# Nanobody against a bacterial anti-sigma factor antagonist: what does this surface want from a binder?

The residue that stands out in this site is a lysine. It sits in a loop at the rim of a mostly greasy patch built from helices, with a histidine pair on another side. The target is an anti-sigma factor antagonist from bacteria, a type of protein that helps control transcription by binding an anti-sigma factor. The binder is a nanobody, numbered here sequentially along the chain. The structures and the verdicts on binding are both computed, read from modelled complexes and how sound their interfaces look, not measured at a bench.

Target sequence: MALKMTNREVDGVSVVALDGRIVLGEESNALREKVKGLISAGKKKIVLNMDNVTFIDSAGLGTLVAAHHSAKSQGAGLRLCHLGSKFQEVLQITKLMTVFDVYNTEAEAVASFSK

Starting nanobody: QVQLVESGGGLVQAGDSLRLSCAASGRTFSLNAVAWFRQAPGKEREFVAAIYLSDGSTYYADSVRGRFTISKDNAKNTVNLRMNSLKSEDTAIYYCAATEELPPEYVGYPALYVYWGQGTQVTVSS

Predicted complex (target, then binder):
């Protein structure tokens, strides 16, 4: 599996550090189940740290969109942070940038839940 | 692995009807959202219609609502697009696309579809 996920809690926010590739197959499935598991465990504030994400395909994009939608529908929030410049370009070209709540740093993403 | 093959394109007159079919083969078990997109020369690929295989719910672009009908045919394992009252503006290459579960408000985003057919040309002469 080309995706590693490391969980920690920062000021009541569940931070998942993503390392590797978010692609069709077990990687996308694992990310989907991670977010679903956090919400099922009552975690309402979730940050995905993308600093070490090296590649995302259409299935990975779809997984992120579905995770955002699922969190919102269940009263939880999902934030993305540390997007590389190439991934930011992909989101702009595909018109998906406005779908997500994106922050430059993890600290900013965590603080967003406090206003 | 999934393969999608479109058929039924051709040259028609404005006001005519045409039926496109999308046949899916391979590991189709995981698919749930199937859509038609189209691309006219010099334009970006645009959403036409989508169907969810699980519950049969359908979604349409405003430009085709009331004229086009997307449906599934379980006996033939196809997704079909019936196009009525065709206009010259409907001239395009029509693509079948499919993906796993996708929330309905995002059906119009081509970047979220994993599998694509080769396309079939529809030309509407005035």
């Amino acid at each position: 599996m080309a995706l590693k996920m490391t969980n920690r809690e920062v000021d009541g926010v569940s931070v998942v550090a993503l390392d590797g590739r978010i692609v069709l197959g077990e990687e996308s499935n694992a990310l989907r189940e991670k977010v679903k598991g956090l919400i099922s465990a009552g975690k309402k504030k979730i940050v995905l740290n993308m600093d070490n994400v090296t590649f995302i395909d259409s299935a990975g994009l779809g997984t992120l969109v579905a995770a955002h939608h699922s969190a919102k529908s269940q009263g939880a929030g999902l934030r993305l942070c540390h997007l590389g410049s190439k991934f930011q370009e992909v989101l702009q070209i595909t018109k998906l940038m406005t779908v997500f709540d994106v922050y430059n740093t993890e600290a900013e993403a965590v603080a967003s839940f406090s206003k | 692995q999934v393969q999608l093959v479109e058929s039924g394109g051709g040259l028609v007159q404005a006001g005519d009807s045409l039926r496109l079919s999308c046949a899916a083969s391979g590991r189709t078990f995981s698919l749930n959202a199937v859509a038609w997109f189209r691309q006219a020369p010099g334009k970006e690929r645009e959403f036409v219609a989508a169907i969810y295989l699980s519950d049969g719910s359908t979604y349409y672009a405003d430009s085709v609502r009331g004229r086009f009908t997307i449906s599934k045919d379980n006996a033939k394992n196809t997704v079909n697009l019936r196009m009525n009252s065709l206009k010259s503006e409907d001239t395009a290459i029509y693509y079948c696309a499919a993906t796993e579960e996708l929330p309905p408000e995002y059906v119009g985003y081509p970047a979220l579809y994993v599998y694509w057919g080769q396309g079939t040309q529809v030309t509407v002469s005035s």

In the starting model, the binder's framework Glu44 forms a salt bridge with that lysine, the target's Lys95. Nearly everything else comes from the long CDR3 loop. Binder Leu112 sits among target Leu61, Val65 and Leu96, Tyr106 lies against Val65 and Val99, and Tyr109 covers Lys95 and Leu96. Pro103 and Glu105 reach the target's His69, while Ala111 and Val114 line the edge near Ser58.

## The Leu61, Val65 and Leu96 pocket

The first variant combines proline 103 to glycine with leucine 112 to serine. Together they are likely a large setback. Pro103 had rested on target Ala66 and His69, and Leu112 on Leu61, Val65 and Leu96; the model no longer places either new residue reliably. Small, polar serine probably fills a greasy pocket poorly, but the pair can't be split, so the glycine may share the blame.

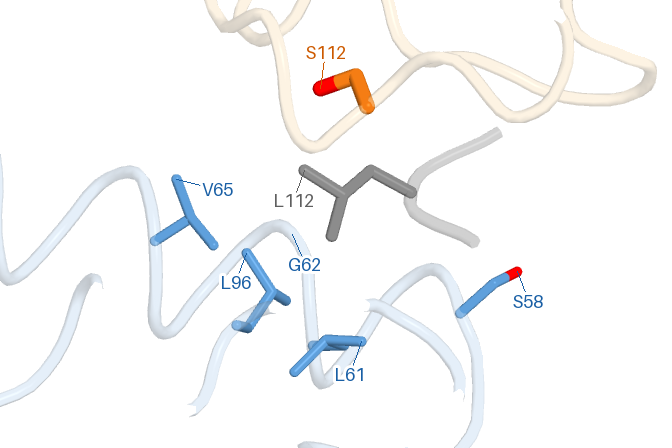
Leucine 112 to serine, with the old side chain in gray, the new one in orange and target Ser58, Leu61, Gly62, Val65 and Leu96 in blue. Here and below, any dashes link polar atoms that lie close in one sampled model; only those that persist from model to model count as bonds in the text.

Next, still on the starting design, comes leucine 102 to glycine. With this replacement, the binder is predicted to grip the target much worse. Residue 102, also in CDR3, has no steady target contact before or after. Around it, Pro103 picks up target Val65 while Leu112 loses Leu96. Glycine is the most flexible residue, so a looser loop is a plausible cause, though the contacts alone don't settle it.

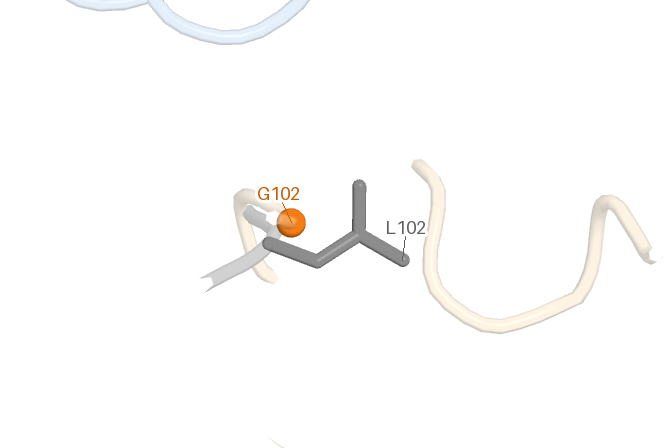
Leucine 102 to glycine, with no target residue close enough to be drawn.

Another variant pairs proline 103 to aspartate with glutamate 105 to leucine. The two replacements leave the nanobody a far weaker binder, by prediction. Pro103 had covered target Ala66 and His69, and Glu105 had hydrogen-bonded to His69; neither replacement gets a dependable placement. A charged aspartate probably suits the spot beside Ala66 badly, but the leucine's share is unknown.

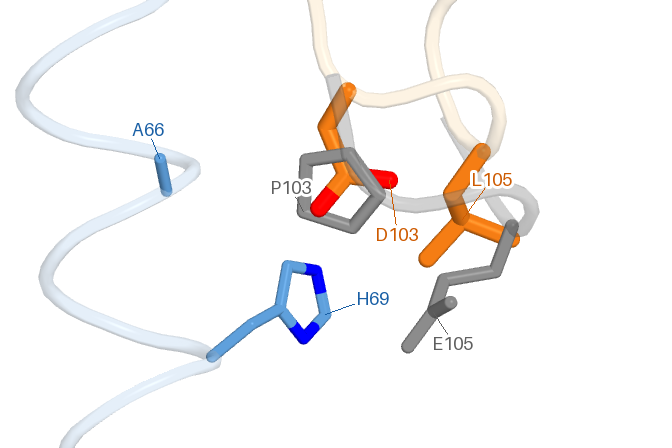
Proline 103 to aspartate and glutamate 105 to leucine, with target Ala66 and His69.

Then tyrosine 106 to tryptophan is joined by leucine 112 to isoleucine. The binder bearing both is predicted to underperform the best design so far, still the starting one, by a wide margin. Tyr106 had packed against target Val65 and Val99, and Leu112 filled its pocket; the model now loses track of both. Since isoleucine is as greasy as leucine, shape may matter as well as oiliness, but the larger tryptophan is an equally good suspect.

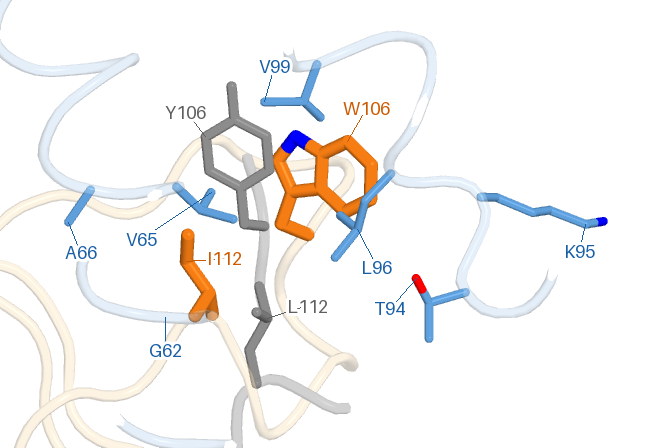
Tyrosine 106 to tryptophan and leucine 112 to isoleucine, with target Gly62, Val65, Ala66, Thr94, Lys95, Leu96 and Val99.

## The His69 corner

The next variant changes asparagine 32 to aspartate, in CDR1, and glutamate 105 to proline, in CDR3. The pair is likely an improvement, and a plain one, so both replacements are carried forward. Residue 32 has no steady target contact either way. At 105, a hydrogen bond to the target's His69 gives way to proline packing on that same histidine, and binder Tyr106 now reaches His69 too. Proline's rigidity may help hold the loop in place, though the aspartate's contribution isn't isolated.

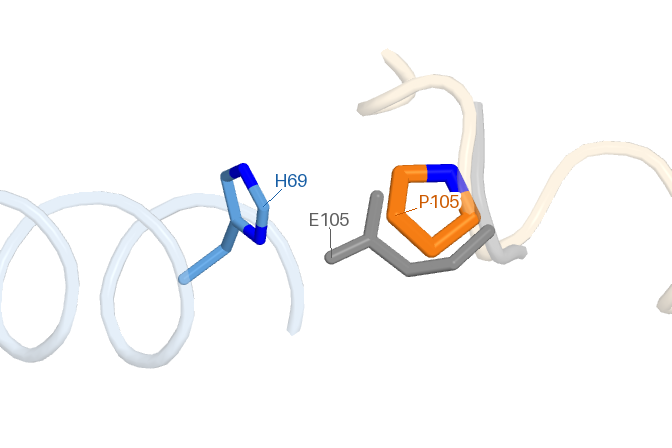
Glutamate 105 to proline, with target His69.

On this new background, tyrosine 109 to tryptophan is combined with leucine 112 to glycine. With both, the binder is predicted to grip the target much worse. Tyr109 had covered target Lys95 and Leu96, and Leu112 had filled the Leu61, Val65 and Leu96 pocket; no reliable pose survives. Glycine has no side chain to fill that pocket, which is a likely part of the problem, with tryptophan's part still open.

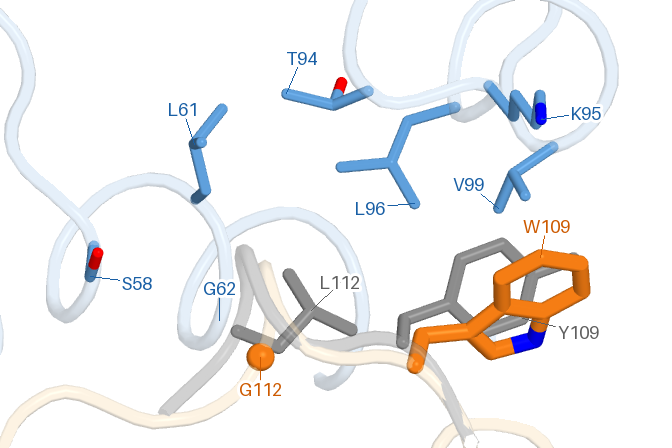
Tyrosine 109 to tryptophan and leucine 112 to glycine, laid onto the earlier design's pose, with target Ser58, Leu61, Gly62, Thr94, Lys95, Leu96 and Val99.

Two tyrosines change together next: tyrosine 106 to asparagine and tyrosine 113 to asparagine. They leave the nanobody a far weaker binder, according to the model. Tyr106 had been lying against target Val65, His69 and Val99, while Tyr113 only grazed Ser58; neither asparagine is placed with any certainty. Losing the aromatic ring at 106 is the likelier culprit, given how much more that residue was touching, but the pair doesn't prove it.

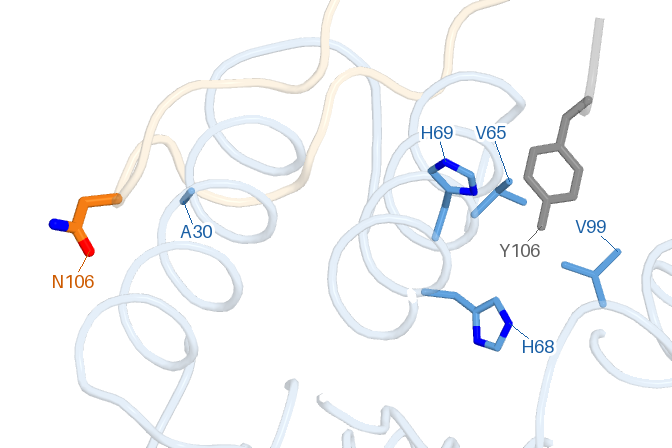
Tyrosine 106 to asparagine, laid onto the earlier design's pose, with target Ala30, Val65, His68, His69 and Val99.

## The Ser58 and Thr94 edge

Here a single replacement is tried, alanine 111 to leucine. The binder bearing it is predicted to underperform the best design so far, plainly rather than drastically. The backbone hydrogen bond to target Ser58 stays, as does the packing on Thr94, and the leucine adds Leu61. What disappears is the salt bridge between binder Glu44 and target Lys95. The extra bulk may nudge the binder enough to cost that charge pair.

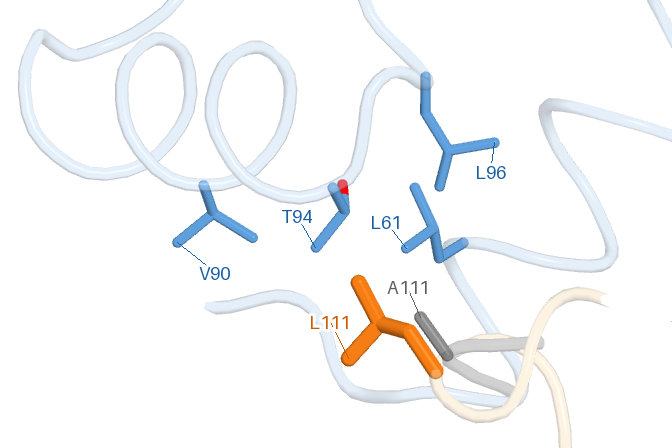
Alanine 111 to leucine, with target Leu61, Val90, Thr94 and Leu96.

Now tyrosine 106 to tryptophan returns, this time alone. It is likely a large setback. Tyrosine's packing on target Val65, His69 and Val99 is replaced by no trustworthy pose at all. With asparagine also faring badly here, if only in a pair, the spot seems to want an aromatic ring no larger than tyrosine's.

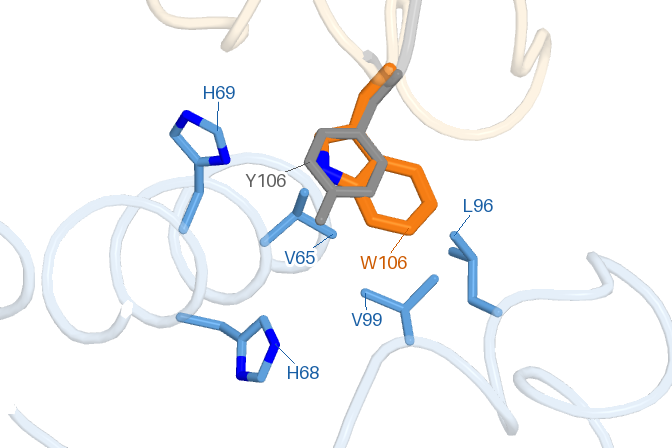
Tyrosine 106 to tryptophan, laid onto the earlier design's pose, with target Val65, His68, His69, Leu96 and Val99.

Leucine 112 to tyrosine comes with tyrosine 115 to isoleucine. With the two together, the predicted grip on the target is much worse. Leu112 gives up a well-defined place among Leu61, Val65 and Leu96, and Tyr115 had only skimmed target Leu24. Tyrosine is probably too big for the leucine's pocket, although the isoleucine can't be cleared.

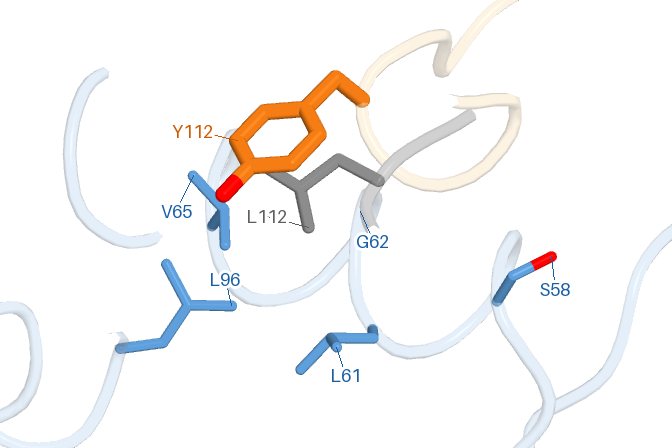
Leucine 112 to tyrosine, with target Ser58, Leu61, Gly62, Val65 and Leu96.

Another double follows: tyrosine 109 to glutamine plus leucine 112 to serine. The model expects these to leave a far weaker binder. Tyr109's cover over target Lys95 and Leu96 and Leu112's pocket contacts both dissolve into an uncertain pose. Two greasy contacts are traded for polar side chains, a likely poor bargain on this surface, but the damage can't be divided between them.

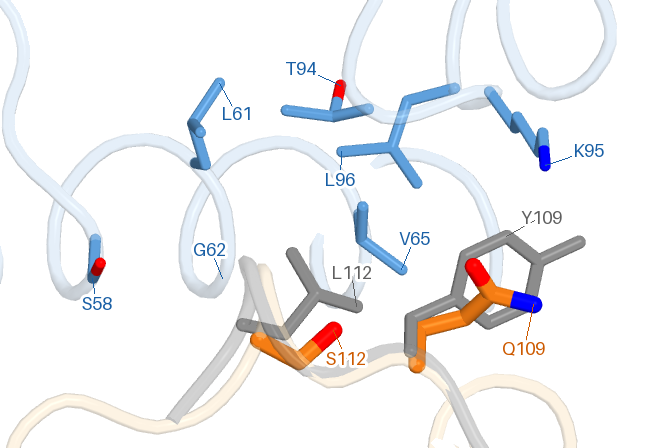
Leucine 112 to serine and tyrosine 109 to glutamine, laid onto the earlier design's pose, with target Ser58, Leu61, Gly62, Val65, Thr94, Lys95 and Leu96.

Leucine 112 to methionine finally tests that position by itself. The variant is predicted to underperform the best design so far by a wide margin. Methionine keeps target Val65 and touches Gly62, but loses Leu61 and Leu96, and binder Ala111 drops its backbone hydrogen bond to Ser58. Methionine is greasy too, so the pocket probably cares about side-chain shape and not just hydrophobicity.

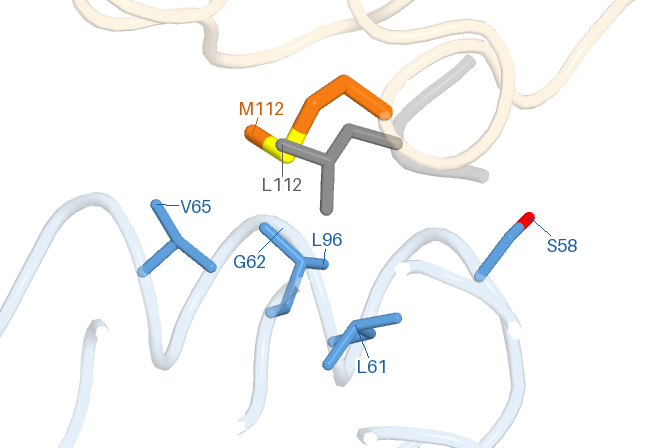
Leucine 112 to methionine, with target Ser58, Leu61, Gly62, Val65 and Leu96.

## The Leu24 and Lys95 rims

At the start of the CDR3 contact region, glutamate 100 becomes leucine. This replacement is likely an improvement, again a plain one, and it is carried forward. The glutamate had only brushed target Leu24; the leucine packs against it. Swapping a charge for a greasy side chain beside a leucine is a sensible match, and here nothing else changes to share the credit.

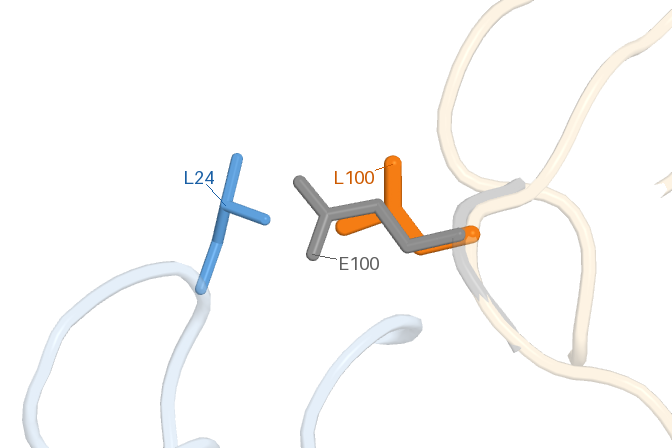
Glutamate 100 to leucine, with target Leu24.

Tyrosine 109 to tryptophan is then tried alone on the updated design. With it, the binder is predicted to grip the target worse, though not drastically so. Both the old and the new side chain pack on target Lys95 and Leu96, so the contacts don't explain the drop. Tryptophan's extra size may fit less comfortably, but that is a guess.

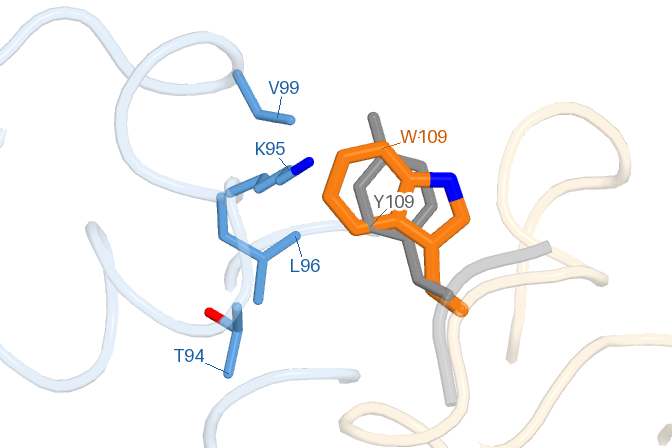
Tyrosine 109 to tryptophan, with target Thr94, Lys95, Leu96 and Val99.

One more variant joins proline 105 to serine with tyrosine 113 to threonine. The two leave the nanobody a far weaker binder, by prediction. Serine loses the packing on target His69, and Tyr106 lets go of that histidine as well. Glu101 also leaves target Ala66, and Val114 trades Ser58 for Leu24. Threonine 113 gains a backbone hydrogen bond to Ser58, and Tyr115 gains Leu24, yet neither appears to compensate. Small, polar serine is probably a weak partner for His69, with the threonine's effect unresolved.

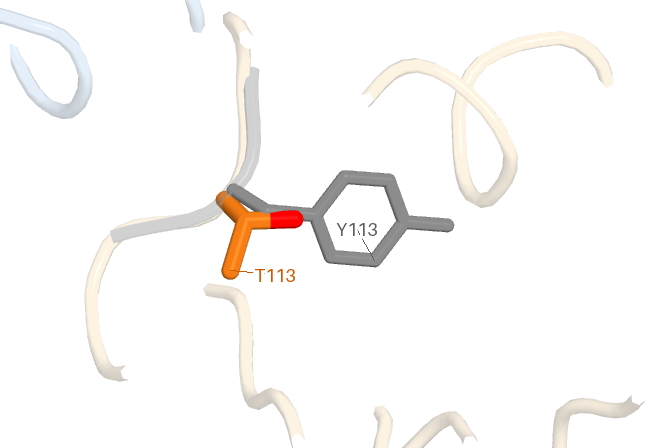
Tyrosine 113 to threonine, with no target residue close enough to be drawn.

## The whole interface

The best design overall is therefore the start plus three replacements: asparagine 32 to aspartate, glutamate 105 to proline and glutamate 100 to leucine. It is predicted to be far better than the starting nanobody, with a confidently modelled interface. That interface also has binder Glu101 forming a salt bridge with the target's Arg32.

Final nanobody: QVQLVESGGGLVQAGDSLRLSCAASGRTFSLDAVAWFRQAPGKEREFVAAIYLSDGSTYYADSVRGRFTISKDNAKNTVNLRMNSLKSEDTAIYYCAATLELPPPYVGYPALYVYWGQGTQVTVSS

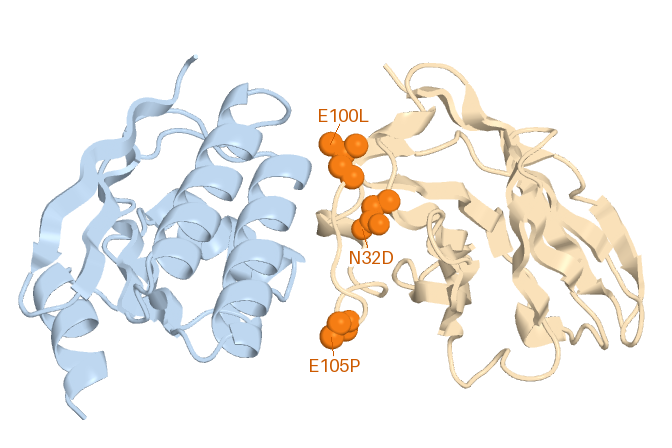
The whole final complex, with the target in pale blue, the binder in pale orange and the side chains that differ from the start as orange spheres.

So what does this target want? The predictions favor a greasy CDR3 core with charges kept to the rim. Keep leucine at 112: methionine alone does much worse, and serine, glycine, isoleucine and tyrosine all fail in company. Keep tyrosine at 106, since tryptophan alone is a large loss. Tyrosine is also favored at 109, where tryptophan alone costs less.

Near His69, proline at 105 looks promising, but it arrived with aspartate 32, and its loss was tested only alongside another change. Proline 103 also looks worth keeping, though it was never tested alone. Beside Leu24, a greasy side chain at 100 has the cleanest support. Leave 111 small, avoid glycine at 102, and save acidic residues for partners such as Lys95 and Arg32, where Glu44 and Glu101 sit in the model. Those two glutamates were never varied, so their value is inferred from contacts alone.